The target was a TIGR01244 family sulfur transferase from Allosphingosinicella sp.

Target sequence: MVFFRELDPQVLVADAPMRGPDMAAAAARGVTLAINNRPDHEETGQWNSLDLEEAARAAGMDYVHIPVSKEFSEDKVAALTEALLKAEGRVLMFCASGTRSTYLWALAQAKAGESPEALDRSAKRAGYSLGPLMNWLRRAGAAPE

Starting binder sequence: SKRRAFLKALVKKFDSATASRVLAFIFSEMDEMDEVTDEIFLEIAIEGAKKYGDVSPEEVKEIREEFKKLFSQ

This is the structural model for those sequences.
């Protein structure tokens, strides 16, 4: 069973792998954009990106695949940032457990000038720790003043 | 944040592919620095917009005016 955790007022993260039928529940929560952060073929029985896109669009949502595994390249951080800045509804991010999606969200927000400590508090309320990432977040977006 | 509001206004000037490229340039340049003041942030954003966004001198003026509006509050 997947639950949607609120990272901030715009962004939800799924705490388990998404399947096609789960997209209707996301739409009911006001989600208009699904962002898949999971590479295809990580696990036997995993729904692949093409099938998840079809399910998202059938539920009335747009869909973007921004797969991340162990590295968070600048192009993926920038792609997420652009998507969040342009989205007019809520956004659902998902991977396997939500951890990678939460990390990518935190990096994008820190690069856009959000406080790493505020991001950690918000992630913790959603059930995720940014502890392993905090030094990187402080470097990524710290503005003097 | 003011930086986020500025980036929001900036990306509206471009299609998604161009906006992502401009943002990637900004973030990559910021990573090369120990500290990025708001003024340096502006200049990096203008450089990215020129390099990938094909902005006119008039559009550069608009970008500077938006910065002034947001960061004077």
């Amino acid at each position: 069973m997947v639950f949607f955790r609120e990272l901030d007022p715009q962004v939800l993260v799924a705490d388990a792998p998404m399947r096609g039928p789960d997209m209707a529940a996301a739409a009911a929560r006001g989600v208009t954009l699904a962002i898949n952060n999971r590479p295809d073929h990580e696990e036997t029985g995993q729904w692949n990106s093409l099938d998840l896109e079809e399910a998202a669009r059938a539920a009335g949502m747009d869909y973007v695949h921004i797969p991340v595994s162990k590295e968070f390249s600048e192009d993926k951080v920038a792609a997420l940032t652009e998507a969040l800045l342009k989205a007019e509804g809520r956004v659902l991010m998902f991977c396997a457990s939500g951890t990678r999606s939460t990390y990518l969200w935190a990096l994008a927000q820190a690069k856009a000038g959000e406080s790493p400590e505020a991001l950690d508090r918000s992630a913790k309320r959603a059930g995720y720790s940014l502890g392993p990432l905090m030094n990187w977040l402080r470097r990524a977006g710290a503005a003097p003043e | 944040s003011k930086r986020r509001a500025f980036l929001k206004a900036l990306v509206k000037k471009f299609d998604s592919a161009t906006a992502s490229r401009v943002l990637a340039f900004i973030f990559s340049e910021m990573d090369e620095m120990d500290e990025v003041t708001d003024e340096i942030f502006l200049e990096i954003a203008i450089e990215g917009a020129k390099k990938y966004g094909d902005v006119s001198p008039e559009e550069v003026k608009e970008i500077r005016e938006e910065f002034k509006k947001l960061f004077s509050q």

All structures and binding effects described here were computed, and none was measured.

## Mutant 1: F27G and D31K

In the starting binder, the first reference, F27 lay against target V77, A78, T81 and K111. Binder D31 formed a salt bridge with K111 but sat near the like charge of target E74. With F27G and D31K, predicted affinity was far lower, and the complex could not be modelled reliably. Losing the ring and reversing the charge were both plausible causes.

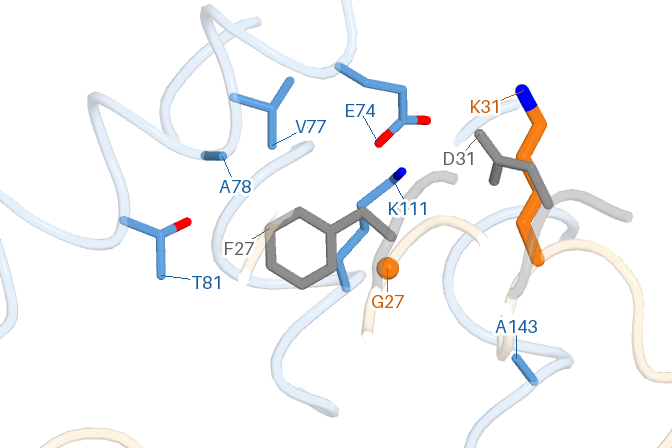
F27G and D31K near target E74, V77, A78, T81 and K111, with old side chains gray, new ones orange and target residues blue. Dashes in these pictures mark polar contacts in a single prediction; the text counts only contacts that most of the models share.

## Mutant 2: K69R

Binder K69, in helix 4, made no persistent contact with the target. Substituting arginine left predicted affinity essentially unchanged. R69 kept the positive charge and likewise stayed out of the interface.

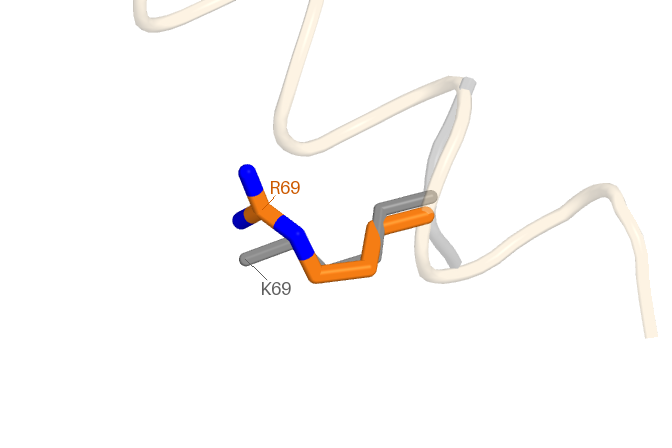
K69R, with no target residue close enough to draw.

## Mutant 3: S16P

S16, in binder helix 2, hydrogen-bonded to target E82. Predicted affinity was lower with proline there, and the binder's placement became uncertain. Proline restricts the backbone and lacks an amide hydrogen, which may have disturbed this end of the helix.

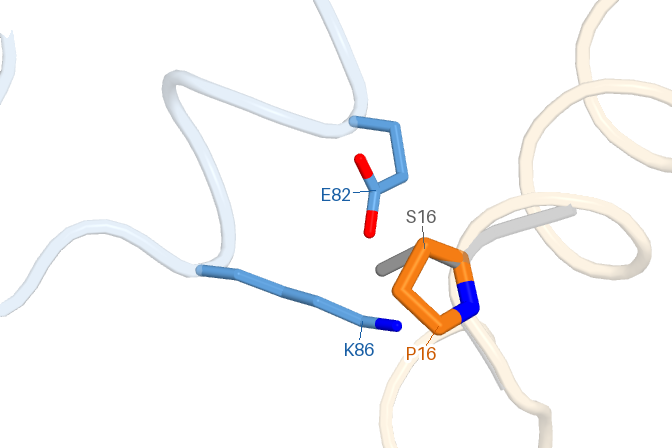
S16P beside target E82 and K86.

## Mutant 4: S16A

The same serine, with its hydrogen bond to target E82, was next replaced by alanine. Predicted affinity stayed about level. A16 only grazed target E82 and K86, so the hydrogen bond appeared dispensable, and proline's penalty probably came from its backbone effects.

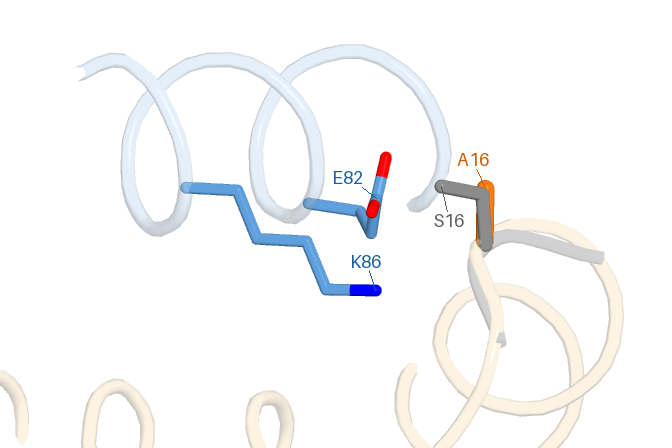
S16A beside target E82 and K86.

## Mutant 5: S20T

Binder S20, further along helix 2, lightly touched target A78, A79 and E82. S20T gave higher predicted affinity and became the reference. Threonine rested against both alanines, its extra methyl group probably filling space over their small nonpolar side chains. Binder V36 also gained contact with target A142.

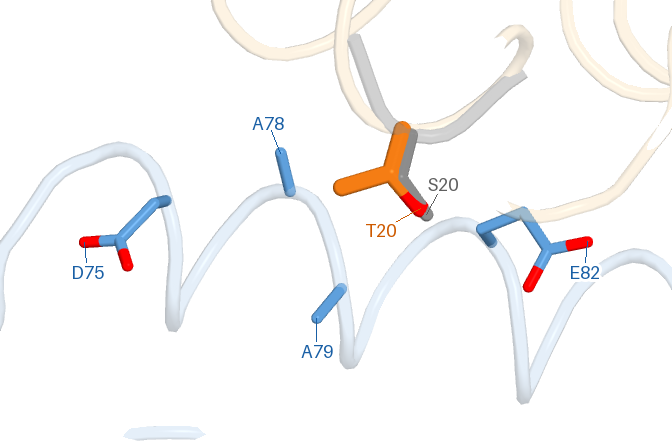
S20T with target D75, A78, A79 and E82.

## Mutant 6: F27Y, D31G and E35D

Binder F27 covered target V77, A78, T81 and K111. D31, near target E74, paired with K111 and made a backbone hydrogen bond to target R139, while loop residue E35 skimmed target A142 and P144. Together, F27Y, D31G and E35D left predicted affinity much lower. No dependable bound structure emerged, so the added hydroxyl, the forfeited salt bridge and the shortened side chain could not be judged separately.

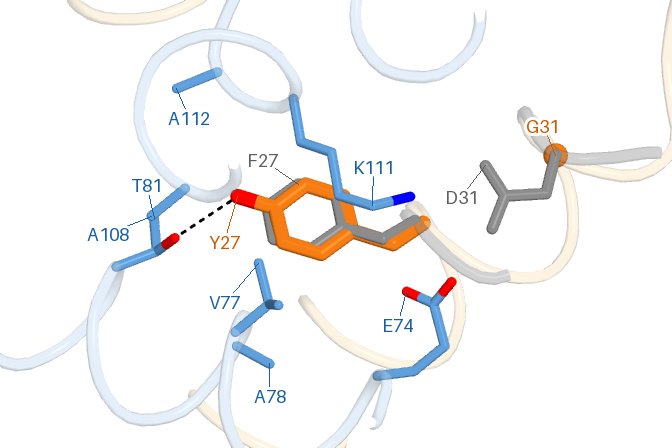
F27Y and D31G near target E74, V77, A78, T81, K111 and A112.

## Mutant 7: S1K and S28K

Binder S1 hydrogen-bonded to target E114 and the backbone of A112, whereas S28 only brushed target E74. Changing both to lysine resulted in far lower predicted affinity. K1 lost those hydrogen bonds and merely grazed target G113, K28 remained marginal to E74, and binder V36 parted from target A142. The lost terminal bonds offered the likeliest explanation, although S1K was not tested alone.

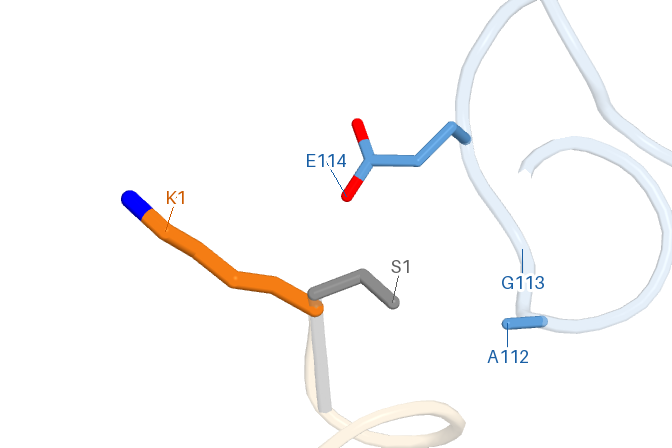
S1K near target A112, G113 and E114.

## Mutant 8: R4K, A19G and S28K

R4, in binder helix 1, lay against target L85 and A112 and hydrogen-bonded to Q10, Q109 and the A112 backbone. Binder A19 contacted target E82, and S28 brushed E74. Predicted affinity was higher with R4K, A19G and S28K, and all three were carried forward.

K4 gave up the Q10 bond, kept the other contacts and added a salt bridge to target E114, to which binder S1 lost a hydrogen bond. G19 and K28 scarcely reached E82 and E74, respectively. Binder K8 gained contact with target L85 and V11 with E82 and K86, while V36 left A142. A better-seated helix 1 may have contributed, but no single substitution could be credited. The presence of S28K here strengthened the case against S1K.

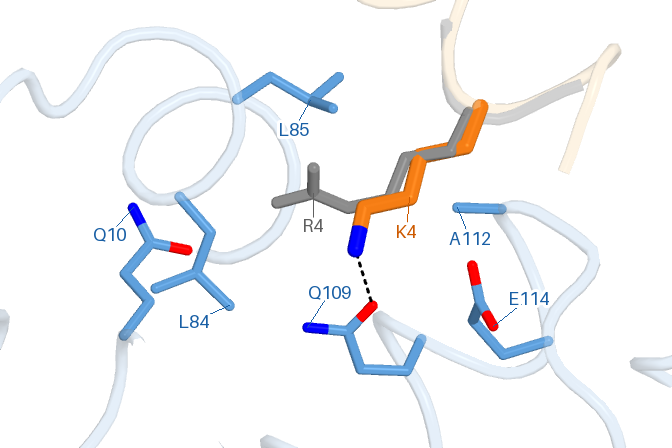
R4K among target Q10, L85, Q109, A112 and E114.

## Mutant 9: S16A and L42E

Binder S16 still hydrogen-bonded to target E82, and L42, in helix 3, had no lasting target contact. Combining S16A with L42E produced higher predicted affinity and a new reference. A16 lightly touched target E82 and K86, and E42 stayed clear, so the contacts did not explain the gain. The earlier neutrality of S16A pointed toward L42E, though that test used a different background.

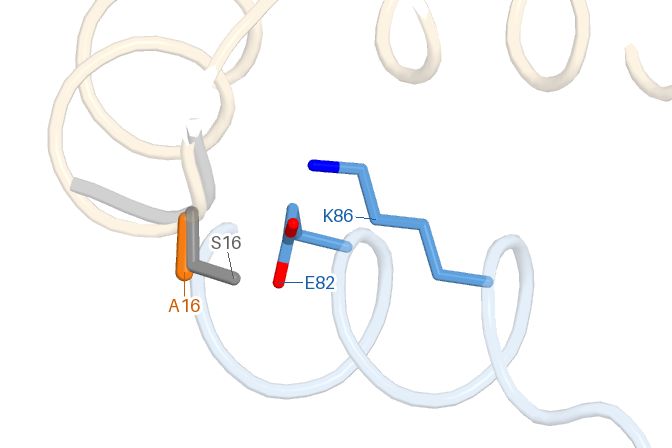
S16A next to target E82 and K86.

## Mutant 10: K28R

In this reference, binder K28 leaned against target E74. K28R made little difference to predicted affinity and was not kept. Arginine touched E74 only lightly, suggesting that close contact here mattered little.

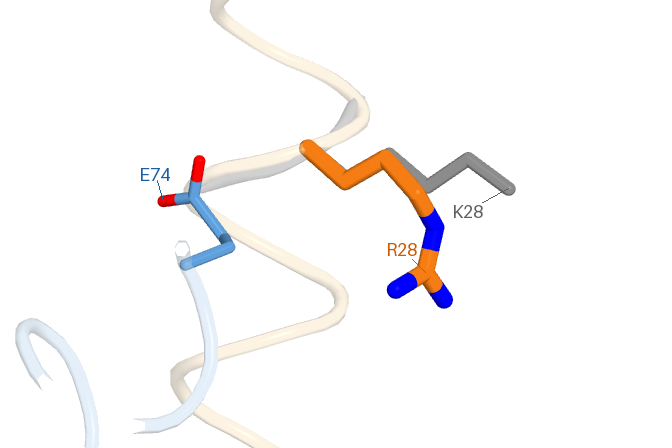
K28R beside target E74.

## Mutant 11: V11W

V11, in binder helix 1, nestled against target L85 and K86 and made a backbone hydrogen bond to K86. With tryptophan, predicted affinity was far lower. W11 retained L85 but lost K86. Binder K4 and K8 left L85 and R3 left target A143, although L7 reached L85 and S1 bonded to E114. The bulky ring probably forced the helix into a poorer position.

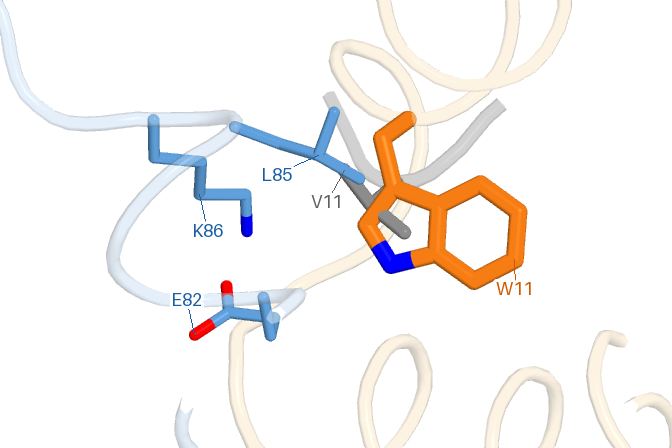
V11W with target E82, L85 and K86.

## Mutant 12: D15N and A16Y

Binder D15, in the loop before helix 2, and its neighbor A16 both skimmed target E82 and K86. The D15N and A16Y mutant had lower predicted affinity. N15 remained peripheral, Y16 lay against both target residues, and binder T20 and F27 gained hydrogen bonds to target E82 and K111, respectively. These added contacts did not explain the decline, which could have reflected the lost charge or the larger side chain.

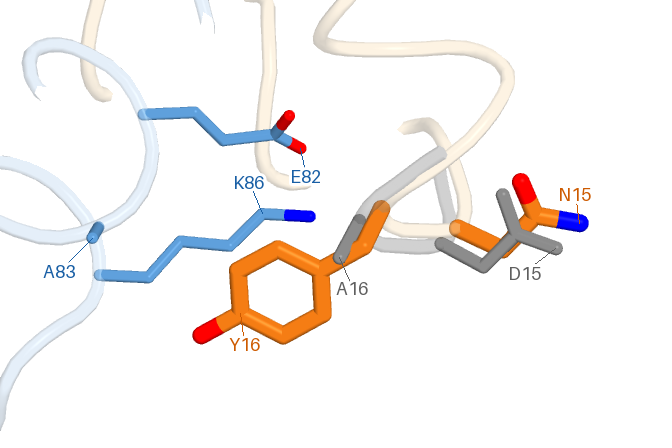
D15N and A16Y near target E82, A83 and K86.

## Mutant 13: D15T

Binder D15, at the fringe of target E82 and K86, was then changed alone to threonine. Predicted affinity was again lower, although T15 made the same faint contacts. Both replacements at this position removed a negative charge, so aspartate may have helped by attracting K86 or stabilizing the start of helix 2.

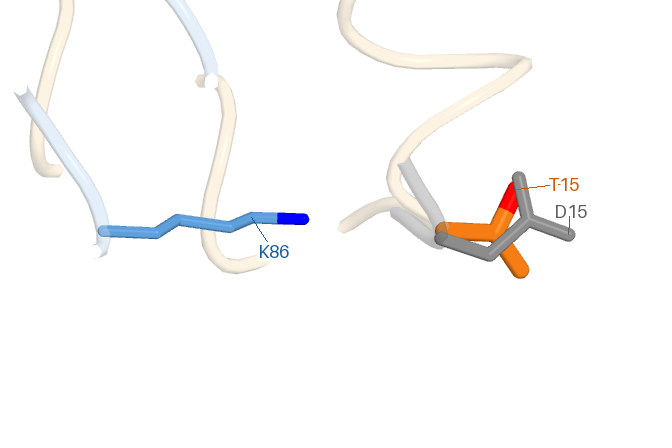
D15T near target K86.

## Mutant 14: T20W, A24E and F27Y

Along binder helix 2, T20 rested on target A78 and A79, A24 grazed E74, D75 and A78, and F27 covered E74, V77, A78, T81 and K111. T20W, A24E and F27Y together gave much lower predicted affinity.

W20 kept both alanines and bonded to the backbone of target D75. Y27 lost E74 but hydrogen-bonded to T81, and E24 pressed against the like-charged D75. Elsewhere, binder K4 lost its salt bridge to target E114. Charge repulsion and crowding may have outweighed the new bonds, but the individual effects remained unresolved.

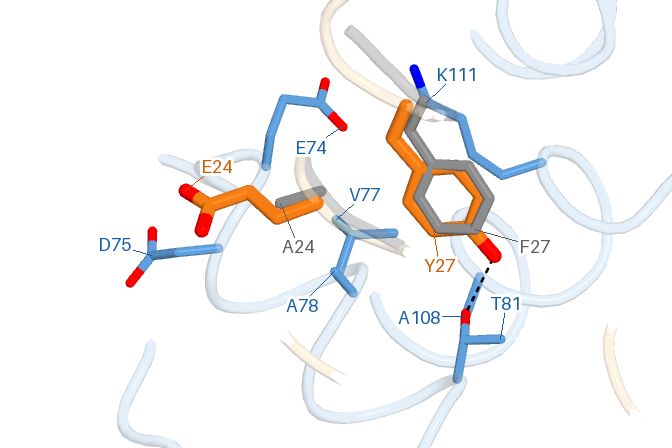
A24E and F27Y with target E74, D75, V77, A78, T81 and K111.

## Mutant 15: K12E and F27V

Binder K12, in helix 1, had slight contact with target K86, while F27 spanned the patch from target E74 through T81 to K111. Predicted affinity was far lower with K12E and F27V, and no trustworthy binding arrangement was found. Valine was probably too small to cover the patch, though K12E could also have contributed.

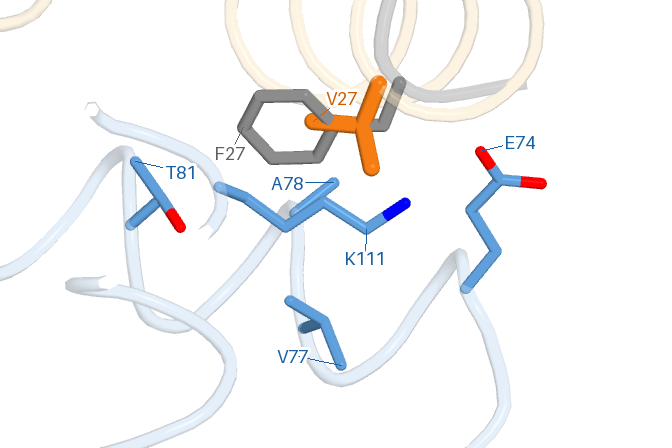
F27V, overlaid on the reference's pose, with target E74, V77, A78, T81 and K111.

## Mutant 16: M33E

M33, in a binder loop, had no sustained contact with the target. For M33E, predicted affinity was higher, and the substitution was retained. E33 did not engage the target either, so any benefit was presumably indirect, perhaps from a more polar loop surface.

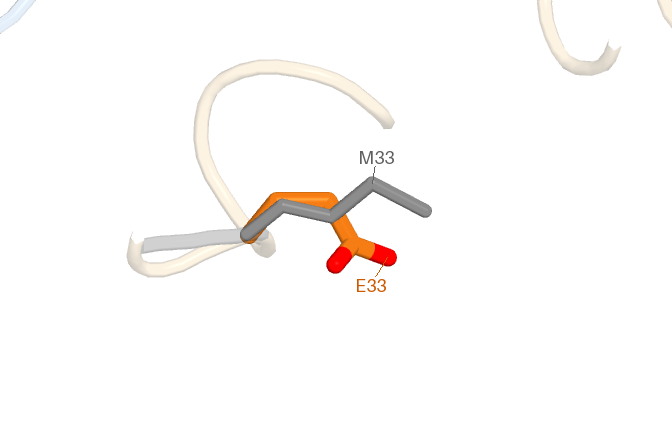
M33E, with no target residue near enough to show.

## The final design and the target's preferences

Mutant 16 was the best design, carrying R4K, S16A, A19G, S20T, S28K, M33E and L42E. Its interface was modelled with confidence, and its predicted affinity was far higher than that of the starting binder.

Final binder sequence: SKRKAFLKALVKKFDAATGTRVLAFIFKEMDEEDEVTDEIFEEIAIEGAKKYGDVSPEEVKEIREEFKKLFSQ

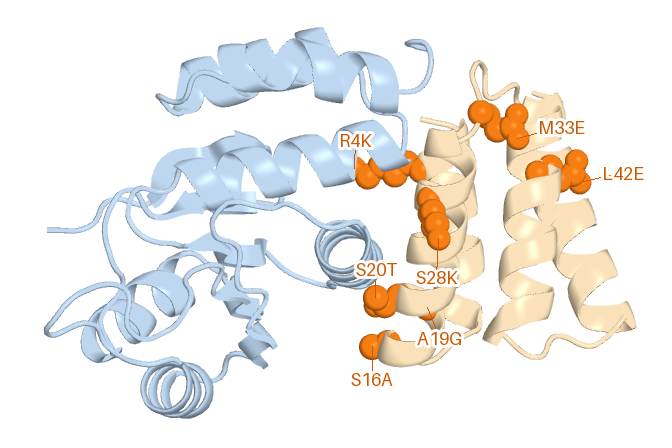
The final complex, with the target pale blue, the binder pale orange and side chains that differ from the start as orange spheres.

The predictions favored an interface carried by two binder helices. In and around helix 1, S1 hydrogen-bonded to target A112, and L7 added nonpolar contact there. K4 reached target L85, Q109, A112 and E114, K8 and a compact V11 lay against L85, and the backbones of V11 and F14 bonded to K86.

In helix 2, the favored pattern was a small threonine at 20 over target A78 and A79, nonpolar L23 against A78, T81 and E82, phenylalanine at 27 over V77, A78, T81 and K111, and acidic D31 paired with K111. Every mutant that replaced F27 had far lower predicted affinity, although each carried other substitutions. Aspartate was preferred at 15, serine or alanine suited 16, and glutamates at 33 and 42 accompanied gains without touching the target.

The predictions argued against tryptophan at 11, proline at 16 and threonine at 15. Less certainly, they disfavored lysine at 1, loss of the acid at 31 and an acid at 24 facing target D75.